# Nanobody edits against a DUF1828 domain-containing protein

A tryptophan on a strand of the target, a DUF1828 domain-containing protein, lay at the heart of the site covered by this 126-residue nanobody. Around it were a glycine-containing loop, a helix bearing a phenylalanine, and several acidic side chains.

Target sequence: MKKDEIELLGQAIGNYVAKSTKTIWVDKKTMQIATMMIDAYGDTVYVWVEEDGDHCRVSDGGRILFKLDPNEEDHELNETAEEIAVGSGYEFDEDHFEIYVDVDQQNLAQAVMKLAQLQVAISYLG

Starting nanobody: QVQLVESGGGPVEAGGSLRLSCAASGRTDMIGTLAWFRQAPGKEREFLSVLSWWNGRTSIADSVKGRFTMSRDPAKITVYLQMNGLKPEDTAVYYCAAGWNPYVSSSSSPDSYNDWGQGTQVTVSS

A model of the two together, with the target as the first chain:
């Protein structure tokens, strides 16, 4: 395979990811991002971004742990999910079981995709 | 999309209590928030309270704070409005609404909600 053919495949993969990502405003300051990621339930992985000036909060809204443990009964599951999130550089809200990070605009796309990956990983704990 | 059915309304004497229920069905995987509104005859629709479905955070309008509380039951996919110390001025049709935004801080406008129930009548006699 020639070098320029490999580079075209890389671009095609990137274009596929772009086409598979959908973004909408769900409120004045909040975007919902439907990622190309699928969790252990076979469901689309979503990420929410709330703008606050030059900073954005990137969050799962508490969705993935709600799907796994809606009654908040499994302390070991929640501790493991927290360890995974914190180990990846994310914050974990222990009262609301929400995974989030606050980033600037330069790091927004990376934070969205990494949080989507975290949700996939956590979804398999169940 | 999301079907919402309110129940628990009816006649009640001043000073009494009622608990309204809103049961959700259909695409409930897309619910980020559930809210209560009311509309008295000849008046605009009034925001009462909102709950973030996955993380459980709530916000209550100042006009009813201390008398009304909102809660959820994840197993029944249902939210409740507990109304205490009812007054004739609370007479209205009470509506449940569902929106995609999981953040309560930006969800007090009717425009933040995609799906609405048909309402339940509350009538407070003197």
């Amino acid at each position: 395979m020639k070098k320029d053919e490999i580079e075209l495949l890389g671009q095609a993969i990137g274009n596929y990811v772009a086409k598979s990502t959908k973004t909408i405003w769900v409120d004045k300051k909040t975007m919902q991002i439907a990622t190309m990621m699928i969790d252990a339930y076979g469901d689309t992985v979503y990420v929410w971004v709330e703008e606050d000036g030059d900073h954005c909060r990137v969050s799962d809204g508490g969705r993935i742990l709600f799907k796994l443990d809606p009654n908040e009964e499994d302390h070991e599951l929640n501790e493991t999910a927290e360890e995974i999130a914190v180990g990846s550089g994310y914050e974990f809200d222990e009262d609301h079981f929400e995974i989030y990070v606050d980033v600037d605009q330069q790091n927004l796309a990376q934070a969205v995709m990494k949080l989507a990956q975290l949700q996939v990983a956590i979804s398999y704990l169940g | 999309q999301v079907q919402l059915v309110e129940s628990g309304g009816g006649p009640v004497e001043a000073g009494g209590s009622l608990r309204l229920s809103c049961a959700a069905s259909g695409r409930t995987d897309m619910i980020g928030t559930l809210a209560w509104f009311r509309q008295a005859p000849g008046k605009e629709r009034e925001f009462l309270s909102v709950l973030s479905w996955w993380n459980g955070r709530t916000s209550i309008a100042d006009s009813v704070k201390g008398r009304f509380t909102m809660s959820r039951d994840p197993a029944k996919i249902t939210v409740y409005l507990q109304m205490n110390g009812l007054k004739p001025e609370d007479t209205a049709v009470y509506y449940c609404a569902a929106g995609w935004n999981p953040y309560v801080s930006s969800s007090s406008s009717p425009d933040s909600y995609n799906d609405w129930g048909q309402g339940t009548q509350v009538t407070v006699s003197s």

All structures and binding changes here came from computational assessment of predicted interfaces, and none was measured. Numbering is sequential along each chain and follows no antibody scheme.

In the starting complex, that tryptophan, target W48, met binder W54 from CDR2 and binder P102 and Y103 from CDR3. CDR2 also reached target G61, G62, R63, F66, D93, H96 and E98, while CDR3 lay across the strands carrying target I24, V26, D27, T30 and E50. Each design below was made from the best one so far, called the incumbent, and compared with it.

## R57Y

R57Y in CDR2 reduced predicted binding. The binder's arginine had formed salt bridges with target D93 and E98 while resting against H96. Tyrosine could not be placed reliably, so its contacts were unknown, but losing a positive charge beside these carboxylates was a likely cost. The starting design remained the incumbent.

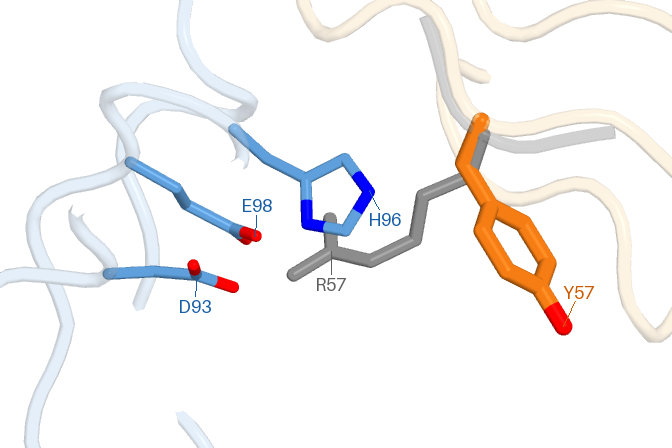
Binder R57Y near target D93, H96 and E98, with the old side chain in gray, the new one in orange and target residues in blue. The close-ups each come from a single predicted structure, whose polar contacts are dashed; some don't hold up in repeat predictions, and the text doesn't count them.

## N55H

The CDR2 edit N55H ranked far worse and was dropped. Binder N55 had hydrogen-bonded to the backbone of target G61 and lain against H96. The model gave no dependable position for histidine. Although it can form hydrogen bonds, its larger ring may not have fitted where the small amide approached the target backbone.

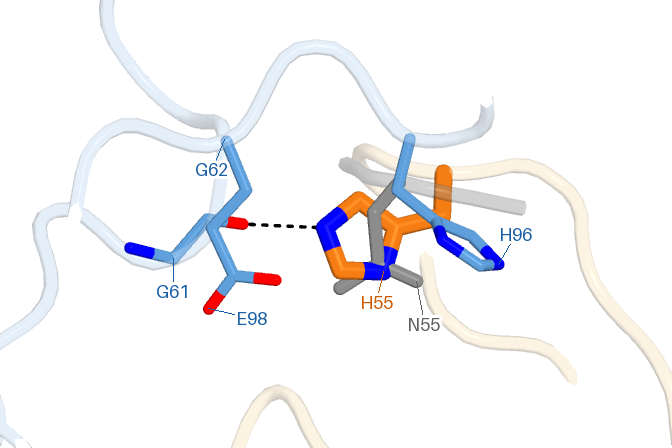
Binder N55H beside target G61, G62, H96 and E98.

## Y103N

Y103N in CDR3 was predicted to boost binding. The tyrosine had leaned on target T30, W48 and E50 and hydrogen-bonded to target S59. Asparagine exchanged all of this for a hydrogen bond to E50. A compact polar group may have suited the surroundings of that glutamate better than an aromatic ring, even though it covered less surface. This design became the incumbent.

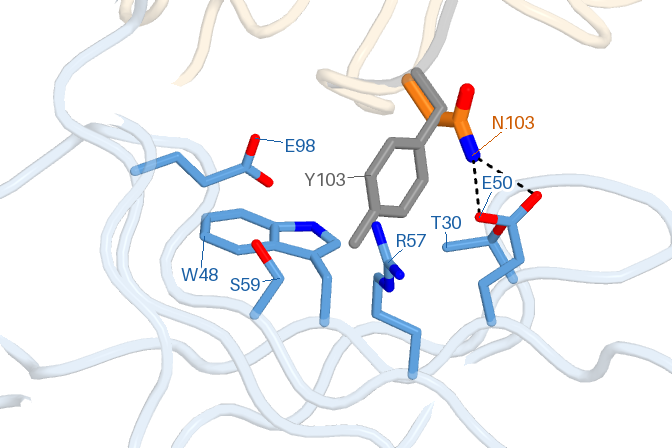
Binder Y103N among target T30, W48, E50, R57, S59 and E98.

## W54R

A large predicted loss followed W54R in CDR2. The binder's indole had nestled among target W48, G61, G62, R63 and F66, whereas the placement of arginine was uncertain. Aromatic rings and exposed glycine backbone offer a good seat for a broad, flat side chain. A flexible, charged one probably matched it poorly, especially near target R63. The edit was discarded.

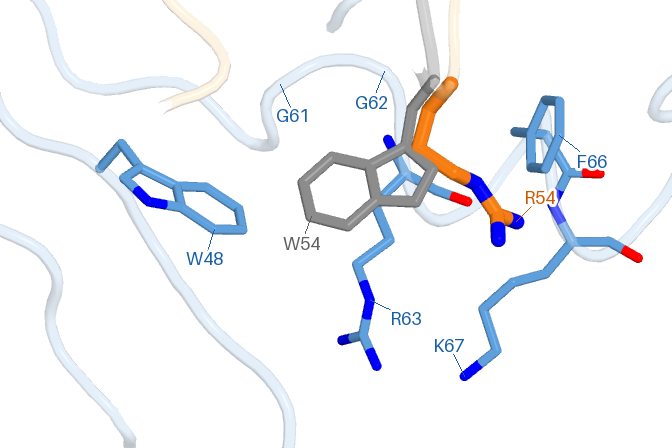
Binder W54R, laid onto the earlier design's pose, with target W48, G61, G62, R63, F66 and K67.

## W54L

W54L was also predicted to be very harmful, and the incumbent stood. No trustworthy arrangement emerged for leucine in the patch between target W48 and F66 that tryptophan had covered. Since leucine is nonpolar and adds no charge, the result suggested that hydrophobicity alone was insufficient, and that size and flatness mattered too.

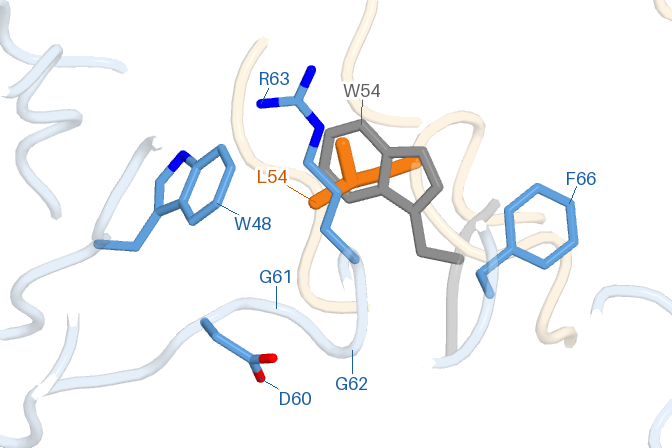
Binder W54L with target W48, D60, G61, G62, R63 and F66.

## S106Y

With S106Y in CDR3, the design ranked worse. Binder S106 had made a hydrogen bond to target D27, and tyrosine instead lay against target D27 and K29. The added surface contact apparently did not repay the loss of a short polar link to the carboxylate. Serine was retained.

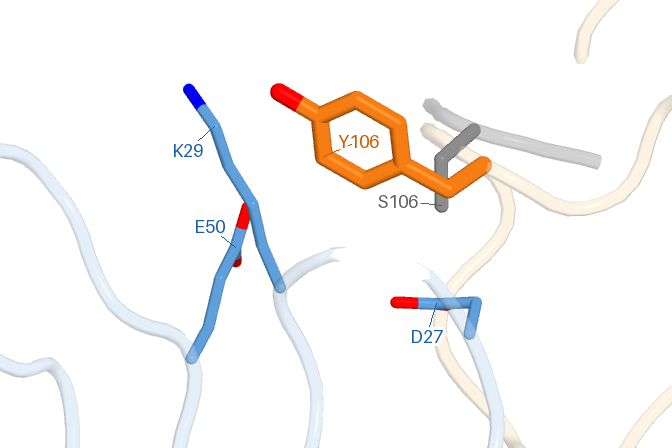
Binder S106Y near target D27, K29 and E50.

## G56K

Predicted binding improved with G56K in CDR2. Glycine had only grazed target H96, but lysine reached along the target loop residue E72 and formed a salt bridge with it. Next door, binder R57 gained a hydrogen bond to target H96. The benefit plausibly came from adding a complementary charge where there had been no side chain. G56K joined Y103N in the incumbent.

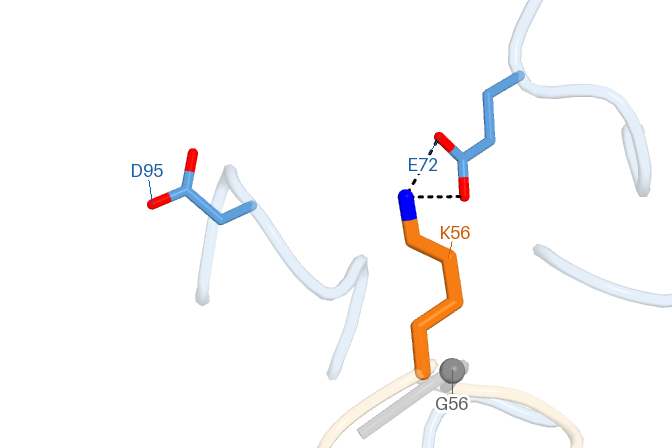
Binder G56K with target E72 and D95.

## S112G

S112G in CDR3 left predicted binding essentially unchanged. Serine had been at the edge of contact with target D27, and glycine had no lasting partner. Elsewhere, binder P74 met target P70, and binder N103 gained a hydrogen bond to target T30 as binder N101 lost its contact there. The serine seemed to contribute little in this setting, and the edit was not carried forward.

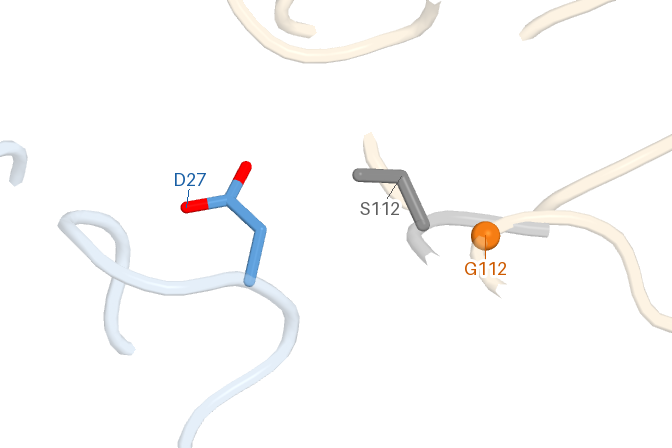
Binder S112G beside target D27.

## S112M

S112M was predicted to be harmless, but no help. Methionine settled against target D27, which serine had only brushed, while binder S106 lost its hydrogen bond to that aspartate. The shifts around target P70 and T30 seen with glycine recurred. These gains and losses may have cancelled out, and the incumbent kept S112.

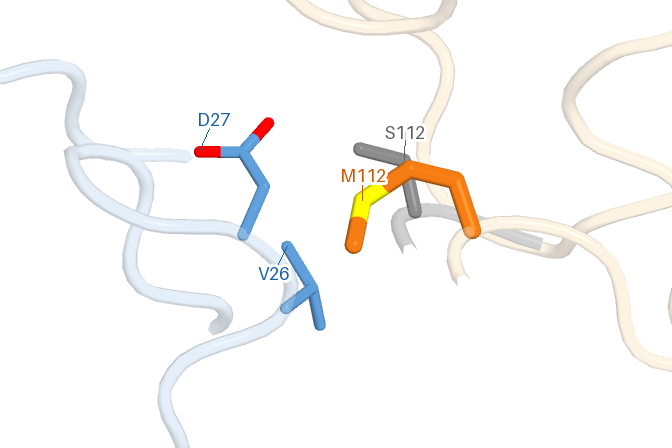
Binder S112M next to target V26 and D27.

## N55I

N55I was predicted to diminish binding sharply and was rejected. Asparagine had fitted against target G61 and H96, with its hydrogen bond to the G61 backbone. Isoleucine, whose position remained unresolved, has a branched side chain that cannot make such a bond. Together with N55H, this pointed to a need for both the shape and the polarity of the amide.

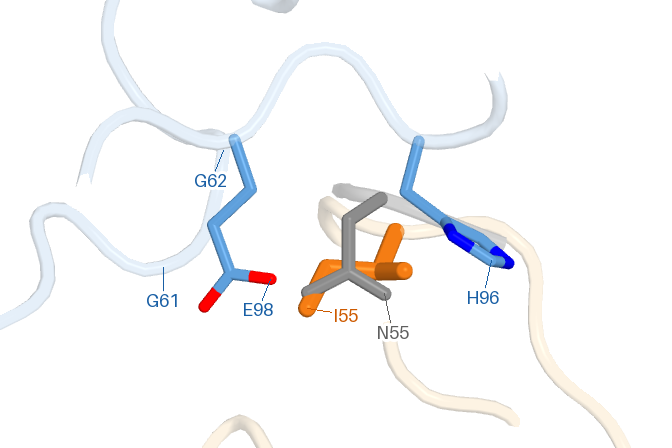
Binder N55I with target G61, G62, H96 and E98.

## W100M

W100M in CDR3 brought a predicted gain. The tryptophan, which had touched target I24 at the start, lay against target Q32 in the incumbent. Methionine rested on target V26 instead. Around target D27, binder N101 added close contact and binder S112 took over a hydrogen bond from S106.

A flexible nonpolar chain may have fitted this strand surface more easily than a rigid indole, though its own contact could not be separated from the neighbouring shifts. The incumbent now carried Y103N/G56K/W100M.

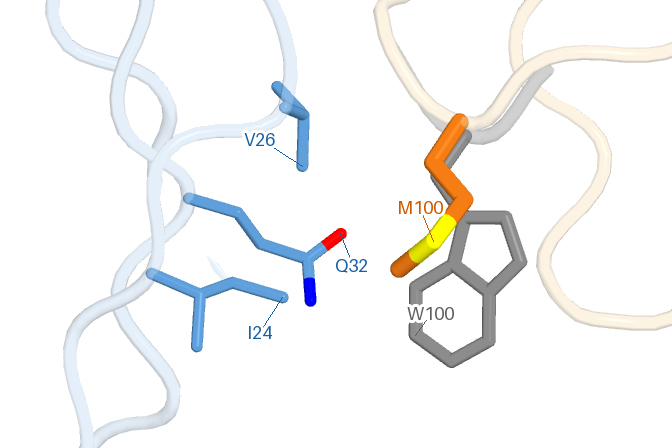
Binder W100M near target I24, V26 and Q32.

## W54F

The W54F design ranked worse, so tryptophan stayed. Phenylalanine touched the same target residues: W48, G61, G62, R63 and F66. However, binder M30 lost contact with target Y46, and binder R57 lost its hydrogen bond to target H96. Binder M100 picked up target I24, and the hydrogen bond to target D27 passed from binder S112 back to S106.

The predicted loss was milder than those of leucine and arginine against an earlier incumbent. This was consistent with a patch that preferred an aromatic ring and was better filled by the larger one.

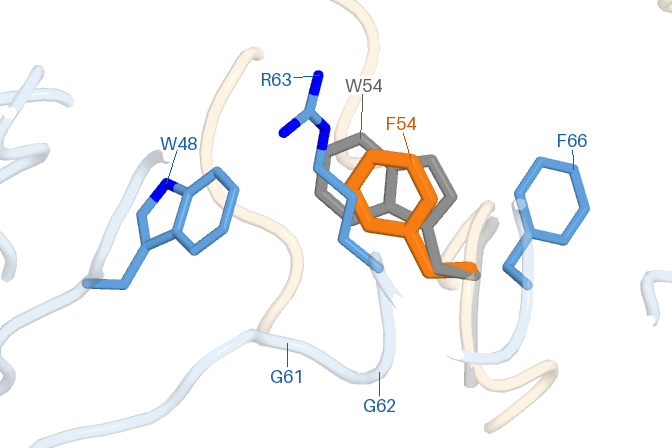
Binder W54F among target W48, G61, G62, R63 and F66.

## R57K

R57K made no appreciable difference to predicted binding. Lysine preserved the salt bridges to target D93 and E98 and still lay against H96, giving up only the hydrogen bond to that histidine. This suggested that a long, positively charged side chain mattered more than arginine's particular hydrogen bonding. The incumbent kept R57.

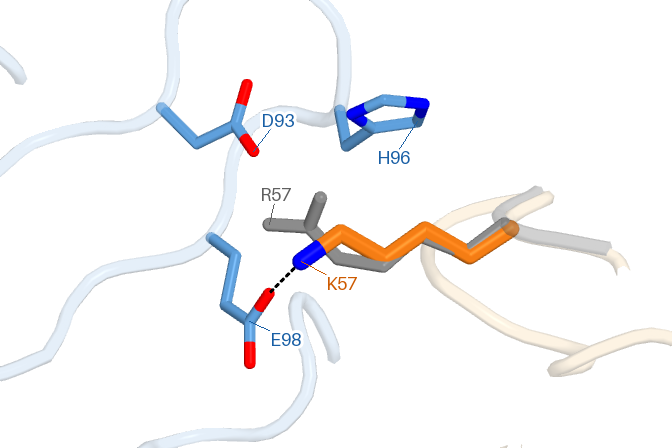
Binder R57K with target D93, H96 and E98.

## R57H

Predicted binding was reduced by R57H, and the edit was set aside. Like arginine, histidine touched target H96 and hydrogen-bonded to it, but the salt bridges to target D93 and E98 were gone. Being shorter and mostly neutral, it was probably a poor partner for those acids. A new contact between binder M100 and target I24 did not make up the difference.

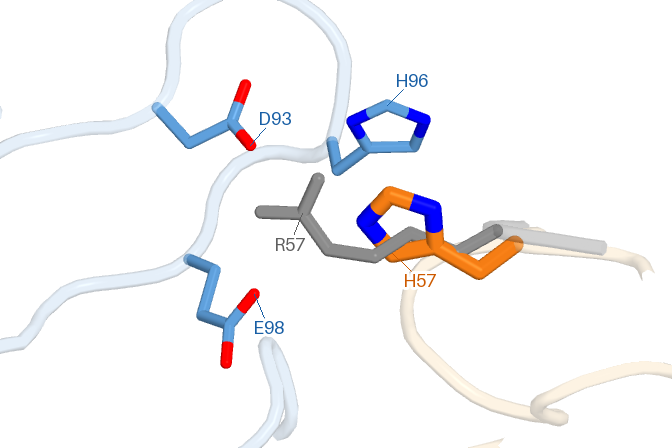
Binder R57H beside target D93, H96 and E98.

## R57G

R57G produced a large predicted loss and was not kept. Glycine gave up the salt bridges to target D93 and E98 and scarcely reached H96. In the binder's framework, R72 traded its salt bridge with target E72 for a hydrogen bond to the backbone of target P70. Binder M100 gained contact with target I24, and binder S106 replaced S112 in bonding to target D27.

The steeper fall than with histidine suggested that covering H96 had value beyond the charge pairing, although the lost framework salt bridge could also have contributed.

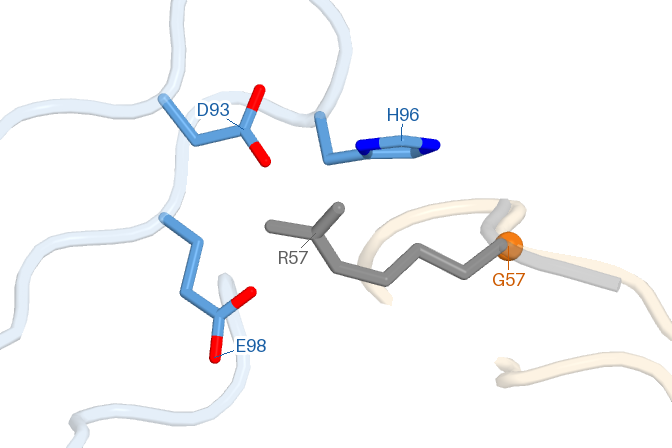
Binder R57G near target D93, H96 and E98.

## Y103N/G56K/W100M

The best design overall combined Y103N/G56K/W100M. It ranked far better than the starting nanobody, and its interface was predicted with confidence.

Final nanobody: QVQLVESGGGPVEAGGSLRLSCAASGRTDMIGTLAWFRQAPGKEREFLSVLSWWNKRTSIADSVKGRFTMSRDPAKITVYLQMNGLKPEDTAVYYCAAGMNPNVSSSSSPDSYNDWGQGTQVTVSS

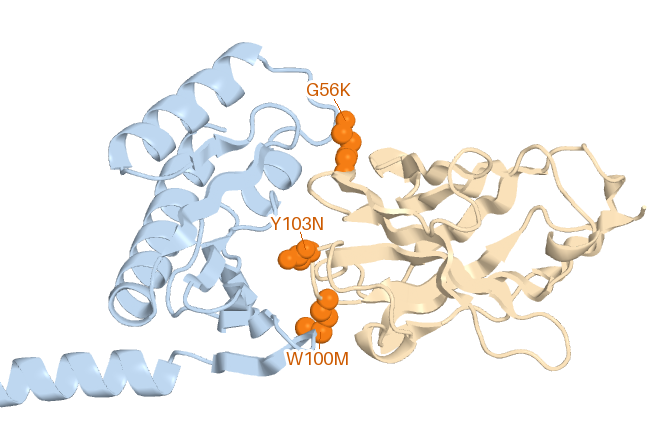
The whole final complex, with the target in pale blue, the binder in pale orange and the side chains changed by Y103N/G56K/W100M as orange spheres.

## What the predictions favored

CDR2 appeared to carry the interface. The predictions favored tryptophan at binder position 54, spanning target W48, the glycine loop and F66, and asparagine at 55, bonded to the backbone of target G61. They also favored long, positive side chains facing the target's acids: lysine at binder position 56 for target E72, and arginine or lysine at 57 for target D93 and E98.

In CDR3, smaller side chains ranked above bulky aromatics wherever the two were compared. The preferred binder residues were methionine at 100 against target V26, asparagine at 103 bonded to target E50, and serine at 106 near target D27. Binder position 112 tolerated glycine and methionine, though both were tried before its serine gained a hydrogen bond.

The binder changes to avoid, by these predictions, were shrinking or charging the aromatic residue at 54, replacing the amide at 55 with a ring or a branched nonpolar group, removing the positive charge at 57, and placing tyrosine at 106.